The target is a putative thioesterase domain-containing protein from Halomonas.

Target sequence: MVGALGITHMAREGDSLTWQLVLAPSLNDKGTGFGGALTAQTTLLGWCWVTLWLRERGLARDVVVAESRQRFHAPVTGDYRLICTPQDPQGPDALAERLRERGKGRIALDQSLYCGDTLCLRATGSYAVLPEA

Starting nanobody, numbered sequentially along the chain: QVQLQESGGGLVQAGGSLRVSCAASGRTFRPLAMAWFRQAPGKEREFLAAMFLEMIAFYGDSVRGRFTISRDYAKNSVDLQLDGLRPEDTAVYYCAADGGGFLTISADGFGYWGQGTQVTVSS

All structures and binding effects described here are computed, not measured.

## Mutant 1

The binder mutations F52->M, M55->S and F110->E together leave predicted affinity severely compromised. In the starting design, which is the first reference, F52 and M55 of CDR2 lie against a target helix. F52 touches the target's C48 and nearby M10, and M55 touches its W47. F110, in CDR3, has no stable contact.

The mutant cannot be placed reliably on the target. Losing an aromatic ring and shortening a nonpolar side chain may both cost hydrophobic contact, but the three effects cannot be separated.

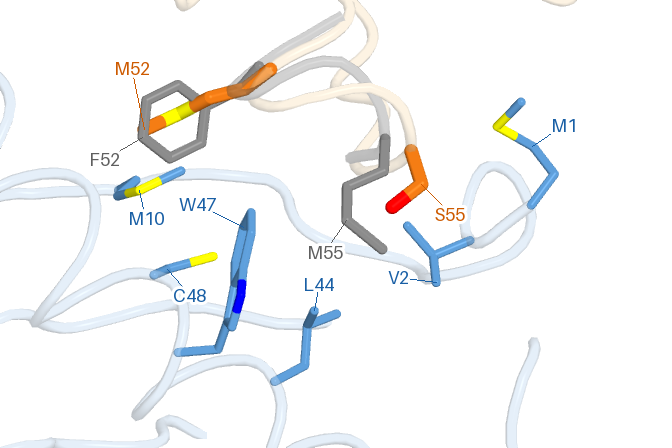
F52->M and M55->S, laid onto the reference pose near target M10, W47 and C48, with old side chains gray, new ones orange and target residues blue. Only one of the repeated predictions is pictured each time, with dashes for its possible hydrogen bonds; the text follows the consensus of the predictions, so the two can differ.

## Mutant 2

In this binder, F52->I with L53->T is predicted to reduce binding. L53 of the reference rests along the target helix, against W47, C48, T51 and R55. Threonine is shorter and more polar, and isoleucine lacks the flat face of F52. No dependable pose emerges, so a poorer fit of these β-branched residues to the helix is only an inference.

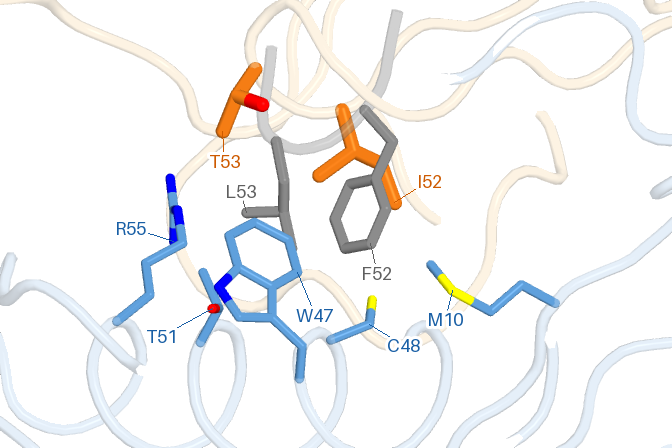
L53->T and F52->I with target M10, W47, C48, T51 and R55.

## Mutant 3

L53->Y with F102->N greatly weakens modelled binding to the target. Tyrosine puts a bulky ring where leucine meets the helix, while asparagine replaces the CDR3 ring that touches the target's M10. Crowding at one site or lost nonpolar contact at the other could be responsible, but the pose is too uncertain to tell. The starting design remains the reference.

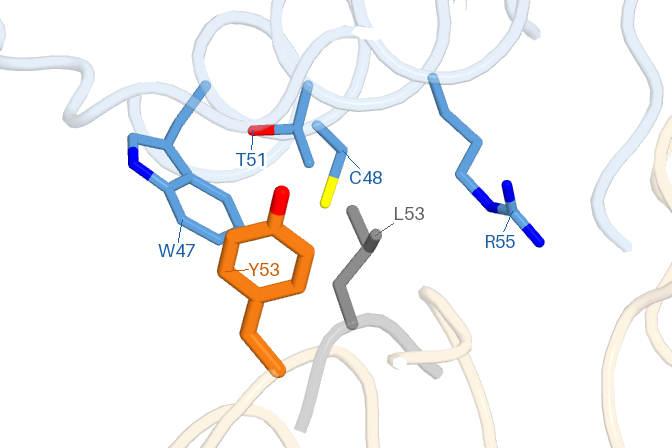
L53->Y beside target W47, C48, T51 and R55.

## Mutant 4

Carrying I56->V, the binder is expected to bind better than the reference. I56, in CDR2, reaches into a hydrophobic patch formed by the target's V2, W19, L44 and C48. Valine, one carbon smaller, keeps only the contact with L44. The binder's A57 also loses contact with target G3, and its F58 with target H9.

These losses do not explain the gain. One possibility is that the site is tight and the smaller residue lets the loop settle with less strain. This mutant becomes the reference.

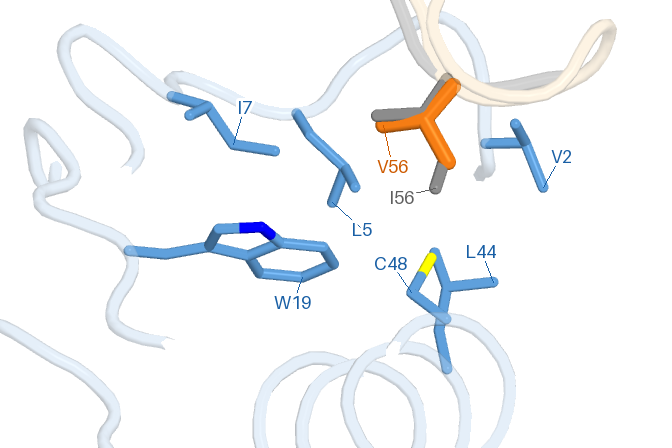
I56->V among target V2, I7, W19, L44 and C48.

## Mutant 5

The combination P31->Y, F52->Y and F102->L seems, in the prediction, to hurt binding badly. In the reference, P31 of CDR1 only grazes the target's R55, F52 lies against its M10 and C48, and F102 meets its A11 and R12.

The mutant has no well-defined binding mode. A hydroxyl at position 52 may suit its nonpolar surroundings poorly, although exchanging a rigid proline or removing the ring at 102 could matter as much.

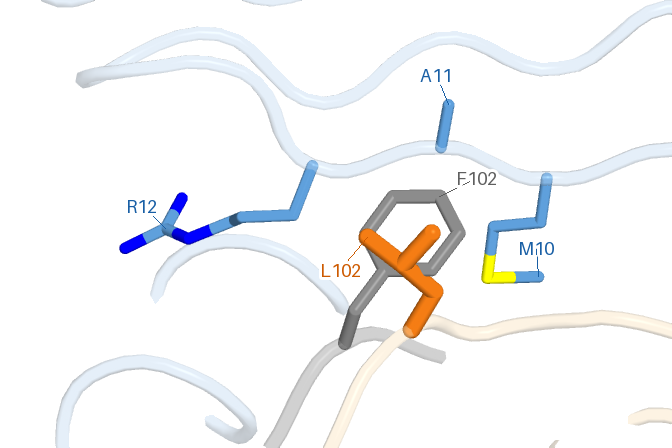
F102->L, laid onto the reference pose near target M10, A11 and R12.

## Mutant 6

The M55->R variant is predicted to bind the target about equally well. Like methionine, arginine lies against the target's W47. Both have long, flexible chains that can rest on an indole ring, which may be why the added charge makes little difference. The reference keeps M55.

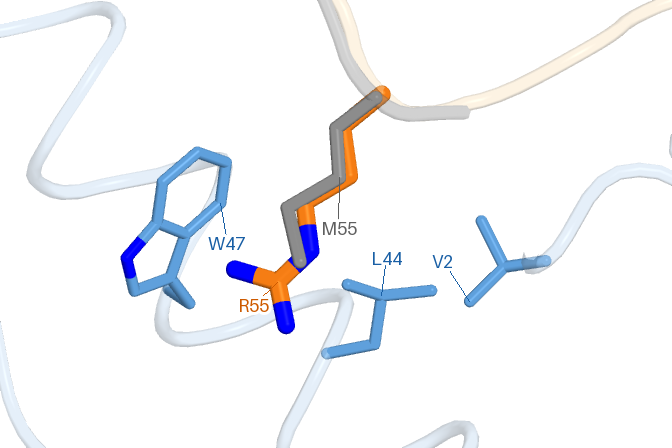
M55->R with target V2, L44 and W47.

## Mutant 7

With F58->L, G101->S and L103->D, predicted affinity is greatly improved. In CDR2, F58 touches the target's I7 and M10, and leucine keeps these while adding H9. In CDR3, G101 has no lasting contact, whereas serine brushes the target's E56. L103 only skims target M10, but aspartate forms a salt bridge with target R12, and their backbones share a hydrogen bond.

Elsewhere, binder Y59 gains a backbone hydrogen bond with target I7, F52 reaches target L52, and the framework residue R64 meets target V22. Both loops thus appear better seated along the target strand that runs from T8 to R12. No mutation can be credited individually, and all three pass into the new reference.

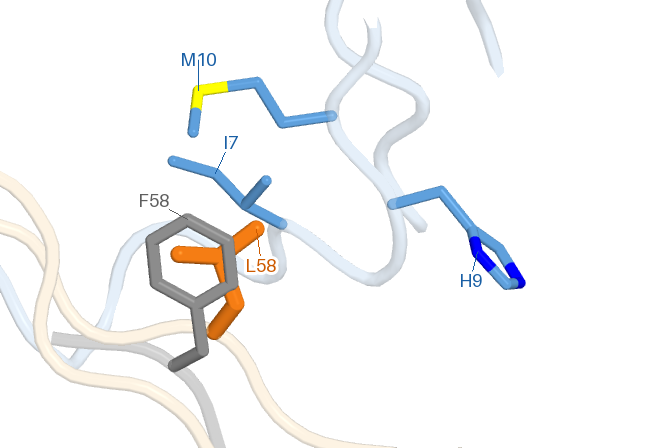
F58->L against target I7, H9 and M10.

## Mutant 8

In this binder, the reversion V56->I sharply reduces predicted binding. Isoleucine touches the target's V2 in place of L44. Although binder F102 gains contact with target L52, D103 loses its backbone hydrogen bond with target R12, T104 leaves target A11, and R30 no longer rests against target R55.

Valine is now favored over isoleucine in two backgrounds. The distant losses suggest that the extra carbon shifts how the whole binder sits.

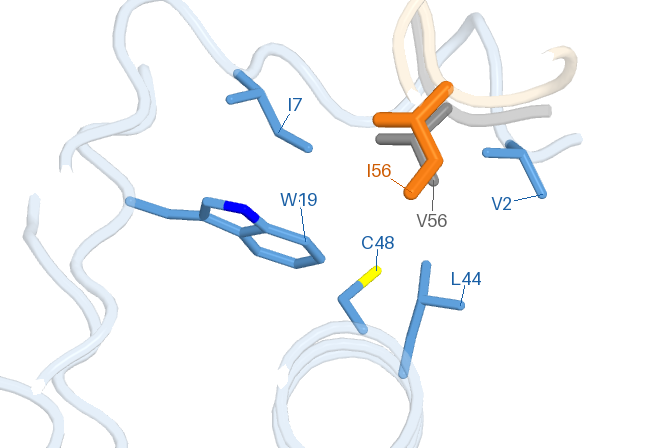
V56->I among target V2, I7, W19, L44 and C48.

## Mutant 9

M55->I with V56->M greatly weakens computed binding. I55 still touches the target's W47 but lacks the backbone hydrogen bond that M55 makes with target V2. M56 extends beyond L44 to the target's I7, W19 and C48, while binder R30 loses its contact with target R55.

Broader contact at position 56 again accompanies a poorer prediction, consistent with a site that prefers a small residue. The change at 55 may contribute too, and the reference retains M55 and V56.

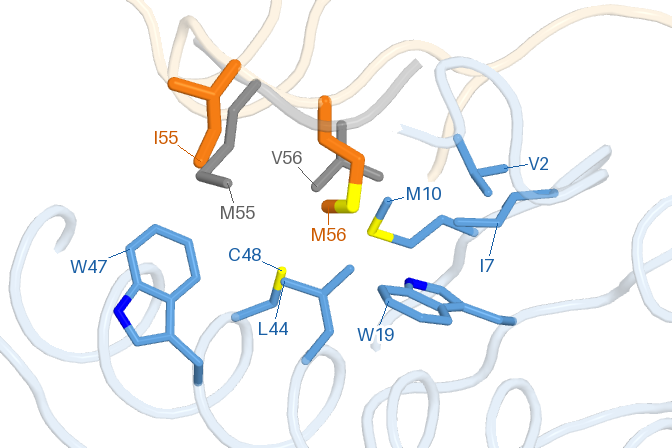
V56->M and M55->I with target V2, I7, W19, L44, W47 and C48.

## Mutant 10

Carrying P31->D, L58->I and Y59->P, the binder is predicted to bind far worse than the reference. Before mutation, P31 is at the edge of the target's R55, L58 lies over its I7, H9 and M10, and Y59 bonds to I7 through the backbone.

The mutant yields no trustworthy pose. Proline has no amide hydrogen and restricts the main chain, so it could disrupt the pairing with I7, but the other two mutations may share the responsibility.

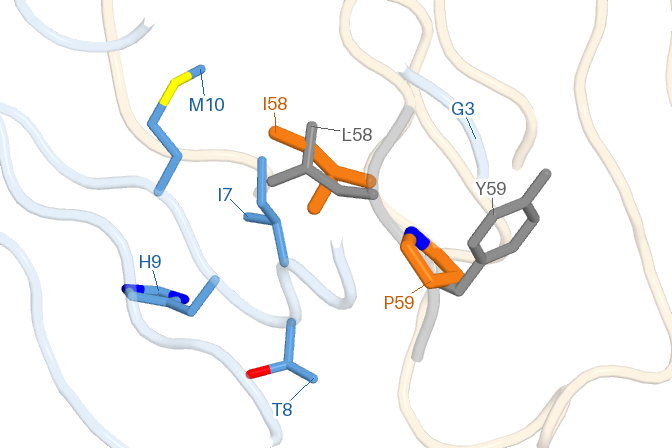
L58->I and Y59->P beside target I7, T8, H9 and M10.

## Mutant 11

The pair F29->S and Y59->H seems, by computation, to help binding. Neither phenylalanine nor serine at position 29, in CDR1, makes a persistent contact. H59 preserves the backbone hydrogen bond to the target's I7. Binder F102 gains contact with target L52, while R30 loses its packing against target R55 and T104 its hydrogen bond to the backbone of target M10.

These contacts offer no clear explanation, and the effect may be indirect, through loop shape. Both mutations are carried into the new reference.

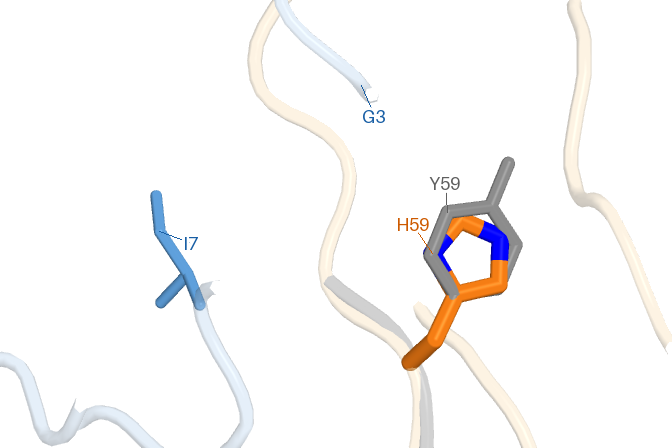
Y59->H near target G3 and I7.

## Mutant 12

The I105->Y variant is expected to bind the target far worse. I105, in CDR3, lies against the target's H9 and M10 and forms a backbone hydrogen bond with M10. Tyrosine retains only the H9 contact. Binder P31 also loses its backbone hydrogen bond to target R55, L32 parts from target E56, and V56 from target W19.

The larger ring probably keeps the main chain from approaching the strand, with consequences across the interface.

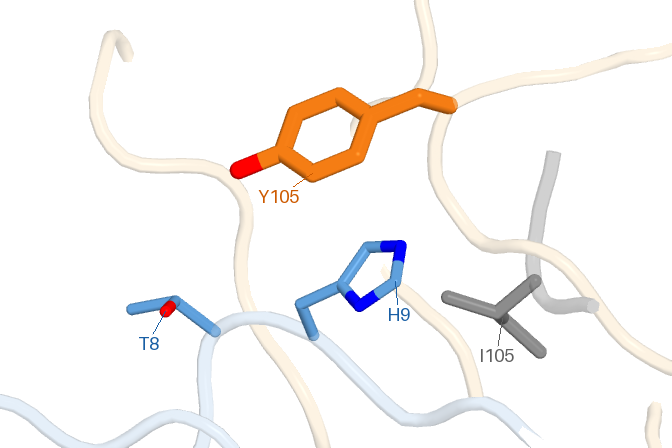
I105->Y near target T8 and H9, with the old binder laid onto the new pose.

## Mutant 13

With L32->D, predicted affinity is compromised. L32, in CDR1, covers L52, R55 and E56 of the target helix. Aspartate still touches L52 and forms a salt bridge with R55, but it also brings its negative charge close to E56. Hydrogen bonds from the backbones of binder R30 and P31 to target R55 disappear, as does one from the F102 backbone to target E56.

The new ion pair apparently does not pay for the repulsion and the lost bonds. A nonpolar residue can lie against both charged side chains without that conflict.

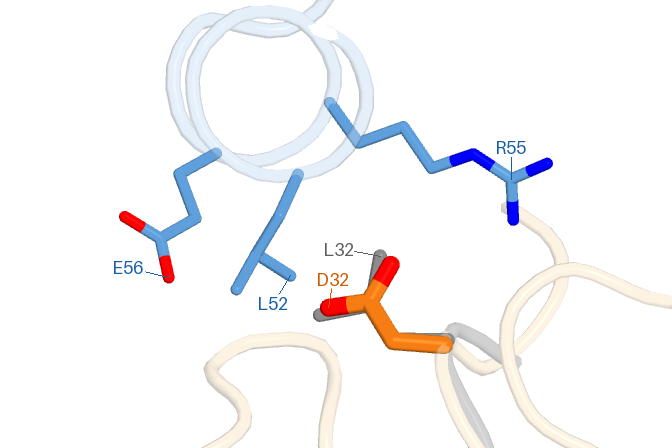
L32->D beside target L52, R55 and E56.

## Mutant 14

In this binder, L58->S with I105->Y reduces modelled binding. Serine keeps none of leucine's contacts with the target's I7, H9 and M10. Tyrosine touches target T8 in place of H9 and M10, and the backbone bond to M10 is gone.

The binder adopts a different pose, plausibly because both of these holds on the strand are disturbed. The penalty is milder than for I105->Y alone, but the changed pose makes this poor evidence that serine is useful.

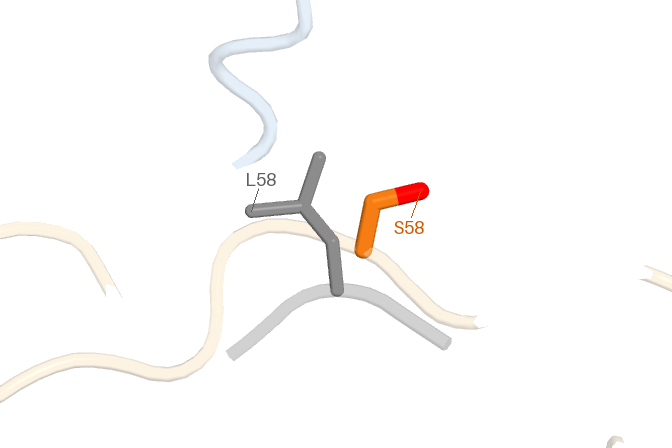
L58->S, with the old binder laid onto the new pose and no target residue close enough to be drawn.

## Mutant 15

L58->M is predicted to weaken binding to the target. Methionine keeps contact with the target's I7 and M10 but loses H9. Since both side chains are nonpolar, shape is the likely distinction, with branched leucine covering this surface better than a flexible, unbranched chain. L58 is retained.

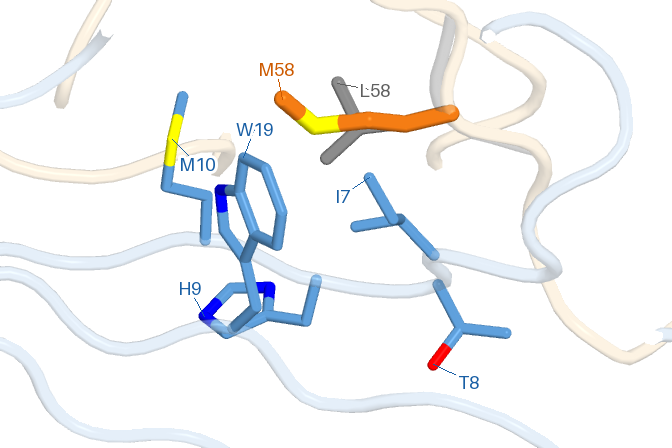
L58->M with target I7, T8, H9, M10 and W19.

## The final design

Mutant 11 is the best design overall and is predicted to bind far better than the start, with a confidently modelled interface. It carries F29->S, I56->V, F58->L, Y59->H, G101->S and L103->D.

Final sequence: QVQLQESGGGLVQAGGSLRVSCAASGRTSRPLAMAWFRQAPGKEREFLAAMFLEMVALHGDSVRGRFTISRDYAKNSVDLQLDGLRPEDTAVYYCAADGGSFDTISADGFGYWGQGTQVTVSS

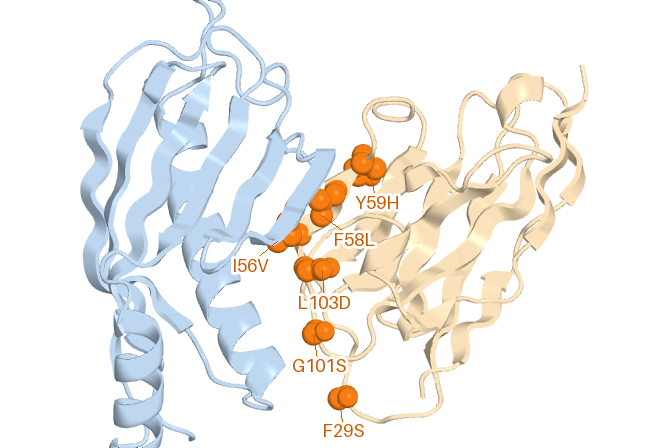
The final complex, with the target pale blue, the binder pale orange and side chains that differ from the start as orange spheres.

The predictions favor a binder that grips both the target's I7 to R12 segment and its L44 to E56 helix. Along the strand, they favor leucine at binder position 58 and isoleucine at 105, with backbone hydrogen bonds from positions 59, 103 and 105 to target I7, R12 and M10. Aspartate at 103 complements R12, although it is tested only alongside other mutations and its salt bridge is not evident in the final model.

On the helix, the favored residues are mostly nonpolar: L32, F52, L53 and F102 of the binder, with the last three supported only by combined mutants. Binder E54 pairs with target R55. Position 55 accepts a long side chain, methionine or arginine, against target W47, while position 56 does best with a small valine among target V2, W19 and L44.

The predictions argue against larger residues at 56, tyrosine at 105, methionine at 58, aspartate at 32 next to the target's E56 and, less certainly, proline at 59. They tend to favor side chains that fit and preserve the backbone hydrogen bonds over those that simply touch more of the target.